The starting design is a 93-residue minibinder modelled against a plasmid stabilization protein from Flavobacteriaceae. Its first two helices lie against the target's helical face, while its third strand pairs with a target strand through backbone hydrogen bonds. All structures and binding effects here are computed, not measured.

Target sequence: MVKVIWRKGALDHLNKNYNHIKKDSLQSANKVRDTIFDMAEALKDQPTIYPLDKYRKNNKGDIRAFEKFSLRVAYQVTKTEIRIIRVRHTSRDPLDY

Starting design: MSDKALYLAMLFKKGYYSLGGELTPKMSEILENNAEKILESGAYEEIKDENYAWLIKYKGKKVGLEKGKKDDEVKFPVTDDLKELVKEIVKNN

Structure prediction before any mutation:
């Protein structure tokens, strides 16, 4: 069974984004966070639906990313896990990592 | 909103999905407000458990985030206790 695991740093960025949007709109903050969380959790059903992360240095074919609501979410696919490793705002291109 | 309030809100939302619920904007707000109220009230007990990064007991039910394989990783488990607590929240709102 494939499980979805979150790196705390990725959650922290999602939470910071939520609190930033909330200053202007609670409804928008909830929509963004809920959608990103749901898309990430659904990856267990379709782990390779999104392309390889172009910002990942020396990607061994296991790090993928999707973008939604100006957030880029990177995840690693293993035999047993979907590991959500990075959440960053796309308004500035993310540095390679 | 505190990180713990957001964690509990996301647990409630995941539990609600598991019960077959549709997460409308209104229901999302209800679940989030209830998560905030629980933590603000202090009517819960934090419990230490080697398998959990964070665990609380509220109204006799245990909910929390499980540890992943690495120190900085967590999972959002859907348990029977979580489902029962979400059912109460939905029924009372």
């Amino acid at each position: 069974m494939v499980k979805v695991i979150w790196r705390k740093g990725a959650l922290d960025h999602l939470n910071k984004n939520y609190n930033h949007i909330k200053k202007d709109s609670l409804q928008s903050a909830n929509k963004v966070r809920d959608t990103i969380f749901d898309m990430a959790e659904a990856l267990k059903d379709q782990p390779t639906i999104y392309p390889l992360d172009k910002y990942r240095k020396n990607n061994k074919g296991d790090i993928r990313a999707f973008e939604k609501f100006s957030l880029r979410v990177a995840y690693q696919v293993t035999k047993t896990e979907i590991r959500i490793i990075r959440v960053r705002h796309t308004s500035r291109d993310p540095l390679d990592y | 909103m505190s990180d713990k309030a957001l964690y509990l809100a996301m647990l409630f939302k995941k539990g609600y999905y598991s019960l077959g619920g549709e997460l409308t904007p209104k229901m999302s707000e209800i679940l989030e407000n209830n998560a905030e109220k629980i933590l603000e009230s202090g009517a819960y007990e934090e419990i230490k458990d080697e398998n959990y990064a964070w665990l609380i007991k509220y109204k006799g039910k245990k909910v929390g985030l499980e540890k992943g394989k690495k120190d900085d990783e967590v999972k959002f488990p859907v348990t029977d206790d979580l489902k029962e607590l979400v059912k109460e929240i939905v029924k009372n709102n």

Each candidate mutates the binder and is compared with the running best, initially the starting design.

What does Lys69→Glu do in a binder loop, where the lysine rests against target Glu81?

Result: The predicted effect is neutral, and Lys69 stays. Glutamate forms a salt bridge with target Arg83 but sits beside the negative Glu81, so attraction and repulsion may cancel.

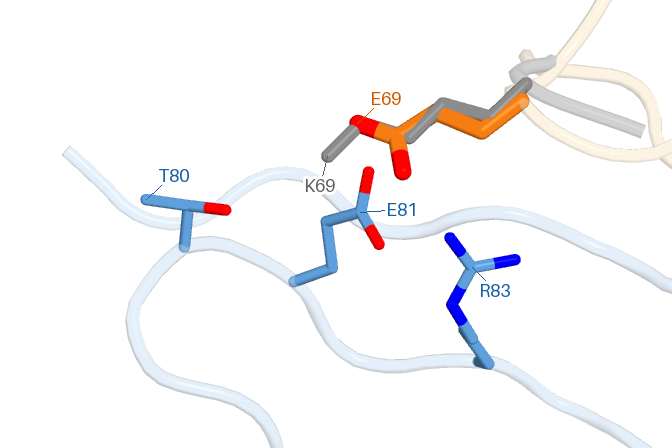
Lys69→Glu, with the old side chain in gray, the new in orange, and target Thr80, Glu81 and Arg83 in blue. Each close-up shows one of several predicted models, with close polar atoms joined by dashes; the description keeps to bonds found in a majority of the models.

How does Met1→Leu fare at the binder's N-terminus, where methionine leans on target Tyr18?

Result: It scores level with the running best and is set aside. A backbone hydrogen bond to target Asn19 replaces the Tyr18 contact, and binder Glu36 loses its salt bridge to target Lys22.

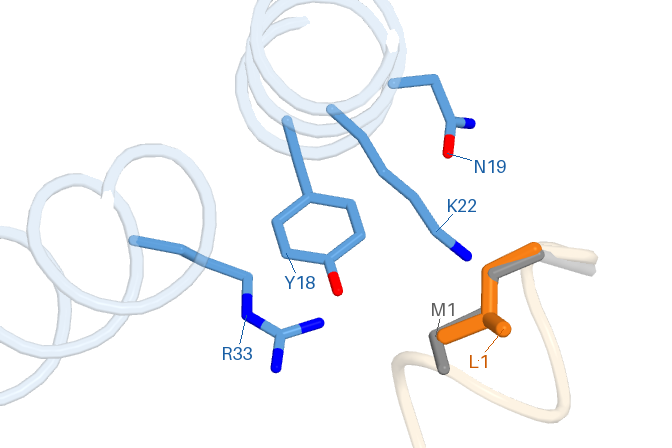
Met1→Leu beside target Tyr18, Asn19, Lys22 and Arg33.

What about Met10→Leu in helix 1, where methionine lies against target Arg33 and Phe37?

Result: This candidate is predicted to bind better and becomes the running best. Leucine touches the same residues, so contacts alone don't explain the gain. It may cover the patch while giving up less flexibility.

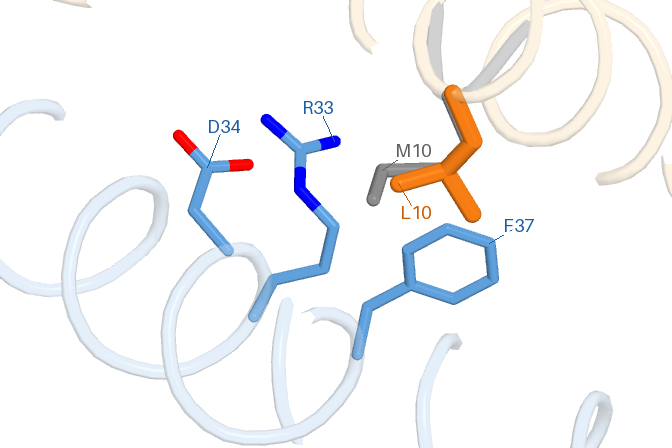
Met10→Leu beside target Arg33, Asp34 and Phe37.

Binder Leu10 meets target Arg33 and Phe37, while Glu73, in binder strand 3, touches target Ile5 and pairs with Arg83. What follows from Leu10→Tyr + Glu73→Arg?

Result: The candidate is expected to be a far weaker binder and is dropped. It cannot be placed reliably on the target. Tyrosine may be too bulky, or arginine may repel Arg83, but neither mutation is tested alone.

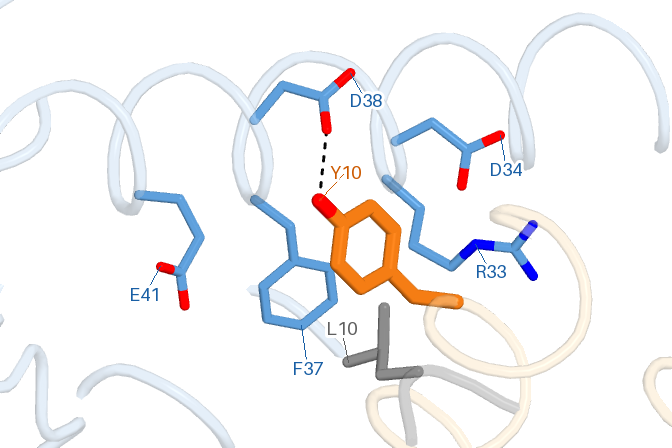
Leu10→Tyr with target Arg33, Asp34, Phe37, Asp38 and Glu41.

Does Lys75→Glu matter in strand 3, where the lysine lies against target Ile5?

Result: Predicted binding is about the same, so Lys75 remains. Glutamate keeps the Ile5 contact and forms a salt bridge with target Lys3, while binder Leu10 loses touch with target Arg33, possibly offsetting that gain.

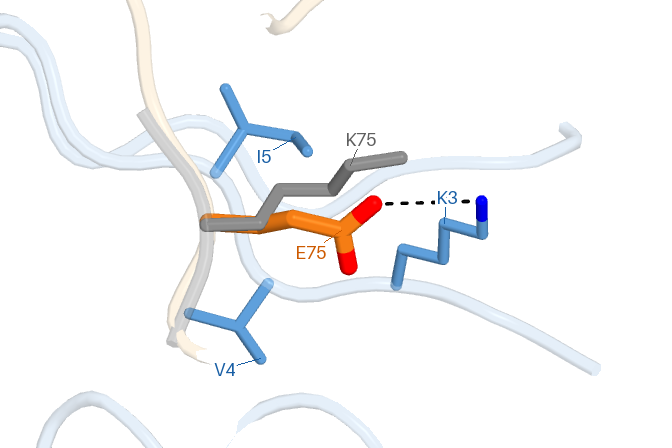
Lys75→Glu alongside target Lys3, Val4 and Ile5.

In binder helix 1, Tyr17 touches and hydrogen-bonds to target Asp38. How does Tyr17→Lys compare?

Result: The mutation is computed to be favorable and is carried forward. Lysine makes a salt bridge with Asp38, and a positive charge probably suits this acidic stretch of helix. The gain comes despite binder Glu36 losing its bridge to target Lys22.

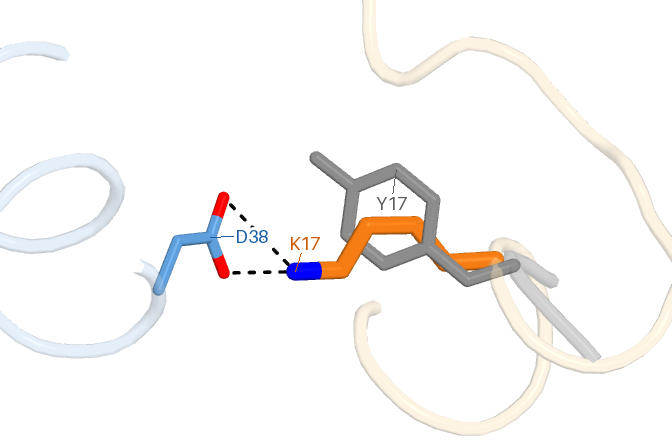
Tyr17→Lys opposite target Asp38.

What happens with Asp3→Ile in helix 1, where aspartate hydrogen-bonds to target Asn15 but sits near the similarly charged Asp12?

Result: It scores about even, and Asp3 stays. Isoleucine nestles against target Leu11, Asp12 and Asn15, and binder Met1 gains a backbone hydrogen bond to Asn15. However, binder Tyr7 and Leu10 lose their respective contacts with target Leu11 and Arg33, which may cancel the benefit.

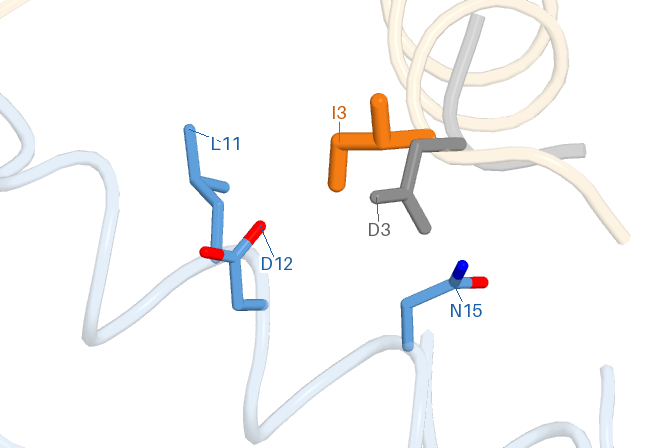
Asp3→Ile beside target Leu11, Asp12 and Asn15.

Binder Lys14, in helix 1, lies across target Phe37 and Glu41, forming a salt bridge with the latter. What does Lys14→Phe do?

Result: The predicted effect is strongly negative, so lysine stays. Phenylalanine touches both residues but cannot pair with Glu41's charge, suggesting that the salt bridge matters here.

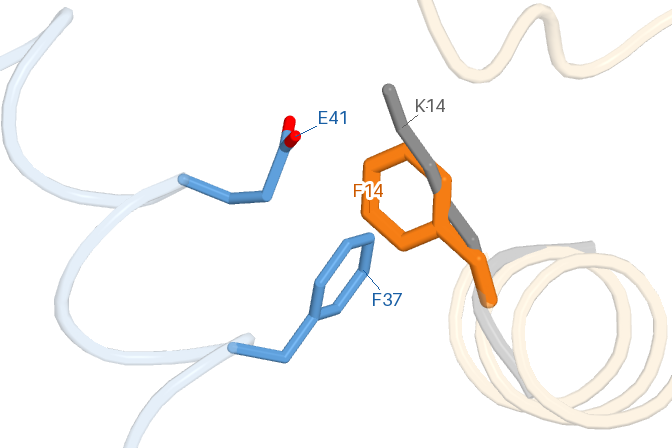
Lys14→Phe against target Phe37 and Glu41.

Next door, binder Lys13 contacts target Asp34 and forms a salt bridge with it, close to the target's positive Arg33. How does Lys13→Ile fare?

Result: This candidate is expected to be a stronger binder and takes over as the running best. Isoleucine only grazes Arg33 and Asp34, so relief from repulsion may outweigh the lost bridge. Binder Pro25 now meets target Gln27, and a hydrogen bond to target Asn15 comes from binder Met1's backbone instead of Asp3.

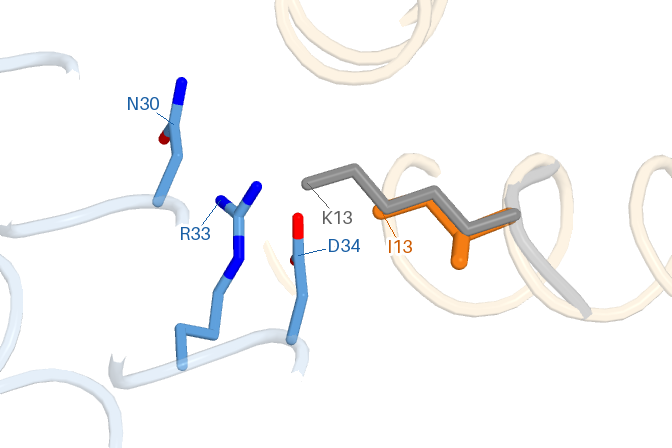
Lys13→Ile near target Asn30, Arg33 and Asp34.

Binder Met1 now touches target Tyr18 and makes backbone hydrogen bonds to Asn15 and Asn19. What does Met1→Tyr change?

Result: The mutation is computed to be neutral and is not kept. Tyrosine retains those contacts and hydrogen-bonds to target Arg33. Binder Lys17 also settles against target Asp38, and Glu36 regains its bridge to target Lys22. The contacts don't explain the lack of improvement.

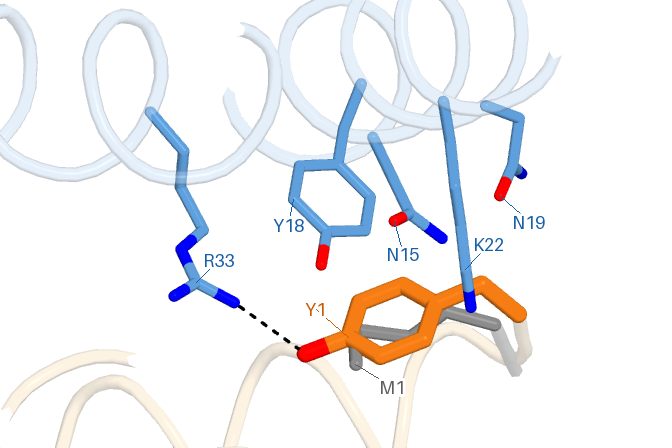
Met1→Tyr among target Asn15, Tyr18, Asn19 and Arg33.

What about Val74→Leu in strand 3, where valine pairs backbone to backbone with target Trp6 and touches Lys8?

Result: It is predicted to bind about equally well, leaving Val74 in place. Leucine preserves both contacts and reaches target Leu11, while binder Asp3 gains a salt bridge to target Lys8. The backbone pairing, available to either residue, may be what counts.

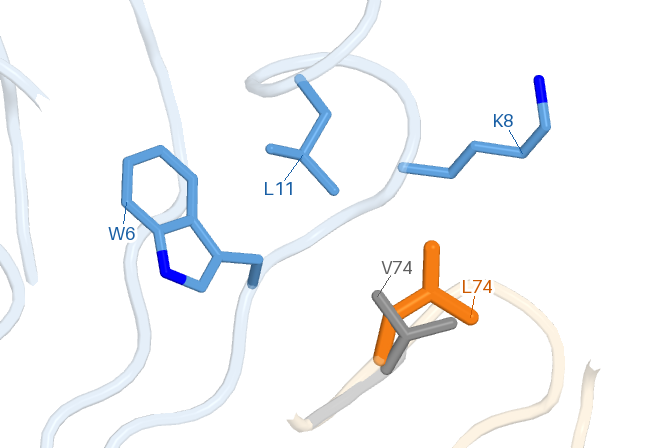
Val74→Leu beside target Trp6, Lys8 and Leu11.

Binder Leu6, in helix 1, sits among target Leu11, Asn15 and Arg33. Does Leu6→Met make a difference?

Result: The predicted effect is negligible, and Leu6 stays. Methionine meets the same residues, and binder Asp3 recovers its hydrogen bond to target Asn15. Either hydrophobic side chain appears to fit.

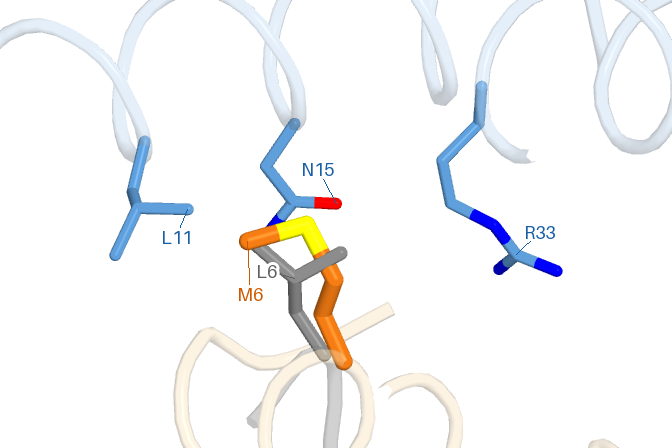
Leu6→Met among target Leu11, Asn15 and Arg33.

How does Glu36→Gln fare in helix 2, where glutamate currently just brushes target Lys22?

Result: It scores on a par with the running best, which stands. Glutamine is similarly marginal to the interface, so there is probably little to gain or lose.

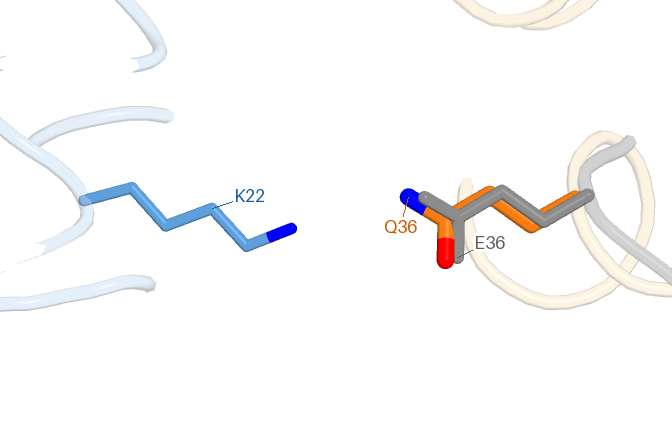
Glu36→Gln near target Lys22.

Binder Met1 touches target Tyr18, its backbone bonding to Asn15 and Asn19. Glu32, in binder helix 2, hydrogen-bonds to target Tyr18 and forms a salt bridge with Arg33. What comes of Met1→Ser + Glu32→Thr?

Result: The pair is predicted to bind better, and both mutations are carried forward. Ser1 keeps the backbone bonds, and Thr32 hydrogen-bonds to Arg33. Binder Ser2 adds a backbone bond to target Asn15, and binder Glu36 again bridges to target Lys22. Smaller residues may let this region settle more closely, though neither mutation can take sole credit.

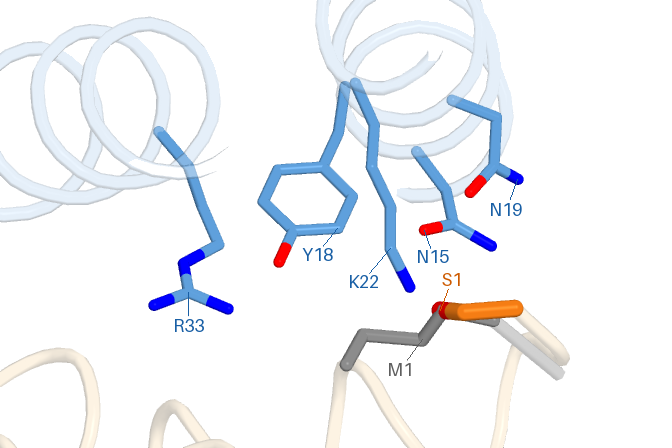
Met1→Ser with target Asn15, Tyr18, Asn19, Lys22 and Arg33.

In the loop before binder strand 3, Asp72 shares a backbone hydrogen bond with target Lys8. What does Asp72→Glu do?

Result: It scores far below the running best and is discarded. Glutamate finds no lasting contact, the binder shifts, and its Ser1 and Ser2 lose their backbone bonds to the target. The shorter aspartate may support the loop shape needed for this placement.

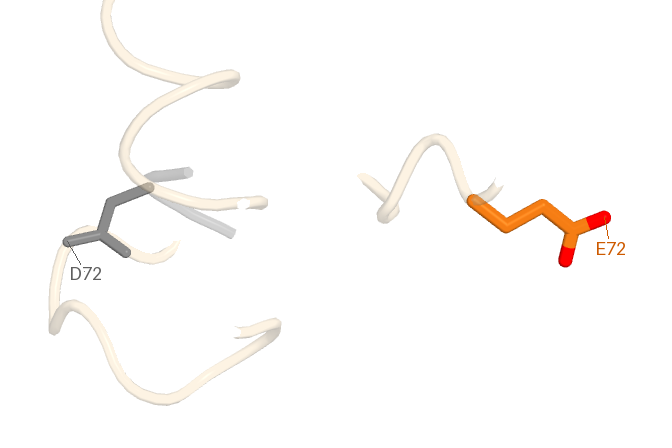
Asp72→Glu, with the old binder overlaid on the new pose.

What about Glu36→Trp in helix 2, now that the glutamate forms a salt bridge with target Lys22?

Result: Predicted binding is essentially unchanged, and Glu36 remains. Tryptophan spreads over target Tyr18, Lys22 and Leu26, apparently trading the bridge for packing of similar value.

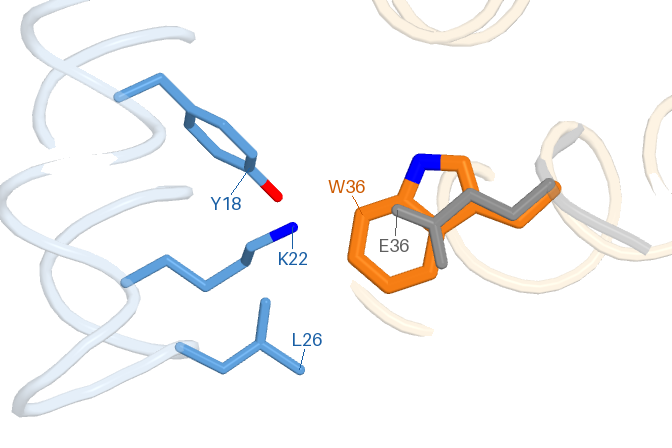
Glu36→Trp against target Tyr18, Lys22 and Leu26.

Binder Leu6 contacts target Leu11, Asn15 and Arg33, and binder Thr32 hydrogen-bonds to that arginine. How does Leu6→Thr + Thr32→Glu compare?

Result: The combination is computed to be unfavorable and is not kept. Thr6 hydrogen-bonds to Asn15 and Arg33 but leaves Leu11, while Glu32 restores its earlier contacts. Binder Tyr7 also loses Leu11, and Ser1 and Ser2 lose their bonds to target Asn15. Reduced hydrophobic packing is a plausible cause, but either mutation could contribute.

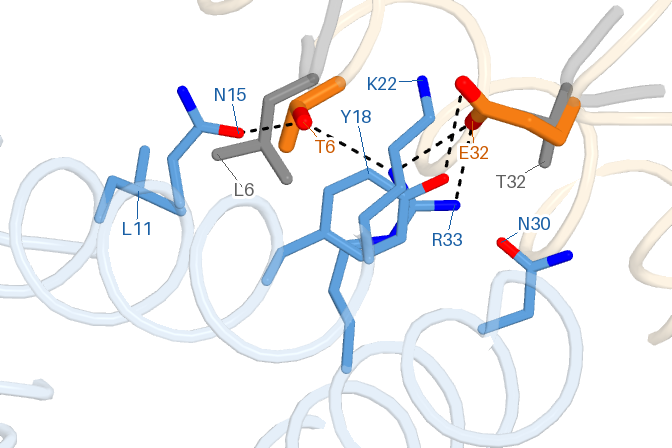
Leu6→Thr + Thr32→Glu near target Leu11, Asn15, Tyr18 and Arg33.

What follows from Lys14→Asn + Thr32→His, where the lysine touches target Phe37 and bridges to Glu41, and the threonine hydrogen-bonds to target Arg33?

Result: This candidate is predicted to bind far worse and is dropped. His32 hydrogen-bonds to target Tyr18 and Arg33, but Asn14 retains only Phe37. Binder Ser1 loses its backbone bonds, and Tyr7 its contact with target Leu11. Losing the Glu41 bridge echoes Lys14→Phe, although histidine may share the blame.

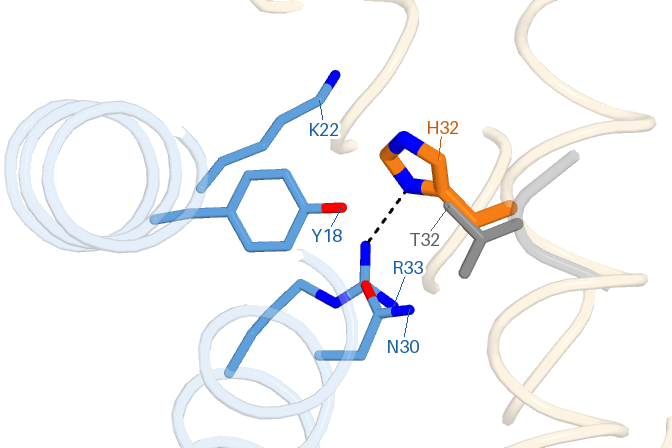
Thr32→His near target Tyr18, Lys22, Asn30 and Arg33.

The overall best carries Met1→Ser + Met10→Leu + Lys13→Ile + Tyr17→Lys + Glu32→Thr. It is expected to be a far stronger binder than the starting design, and its interface is modelled with confidence.

Final design: SSDKALYLALLFIKGYKSLGGELTPKMSEILTNNAEKILESGAYEEIKDENYAWLIKYKGKKVGLEKGKKDDEVKFPVTDDLKELVKEIVKNN

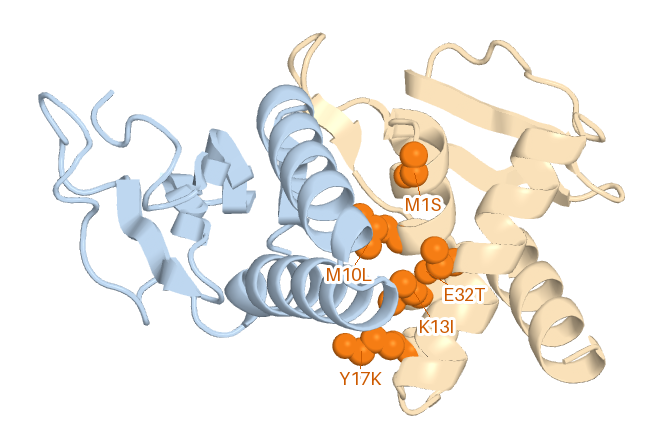
The final complex, with the target in pale blue, the binder in pale orange and side chains that differ from the start as orange spheres.

For this target, the predictions favor a binder helix combining hydrophobic packing with well-placed positive charge. Leucine or methionine at binder position 6 covers target Leu11, leucine at 10 meets target Phe37, and lysines at 14 and 17 pair with target Glu41 and Asp38. At position 13, near target Arg33, uncharged isoleucine is preferred to lysine. Small polar residues at binder positions 1 and 32 are favored as a pair, while position 36 tolerates variety.

Along the target strand, the favored design keeps the backbone bonds from binder Asp72 and Val74, with binder Phe76 against target Trp6, Leu11 and Phe37. The predictions argue against replacing binder Lys14, lengthening Asp72 to glutamate, or combining Tyr10 with Arg73 or Thr6 with Glu32 in the binder.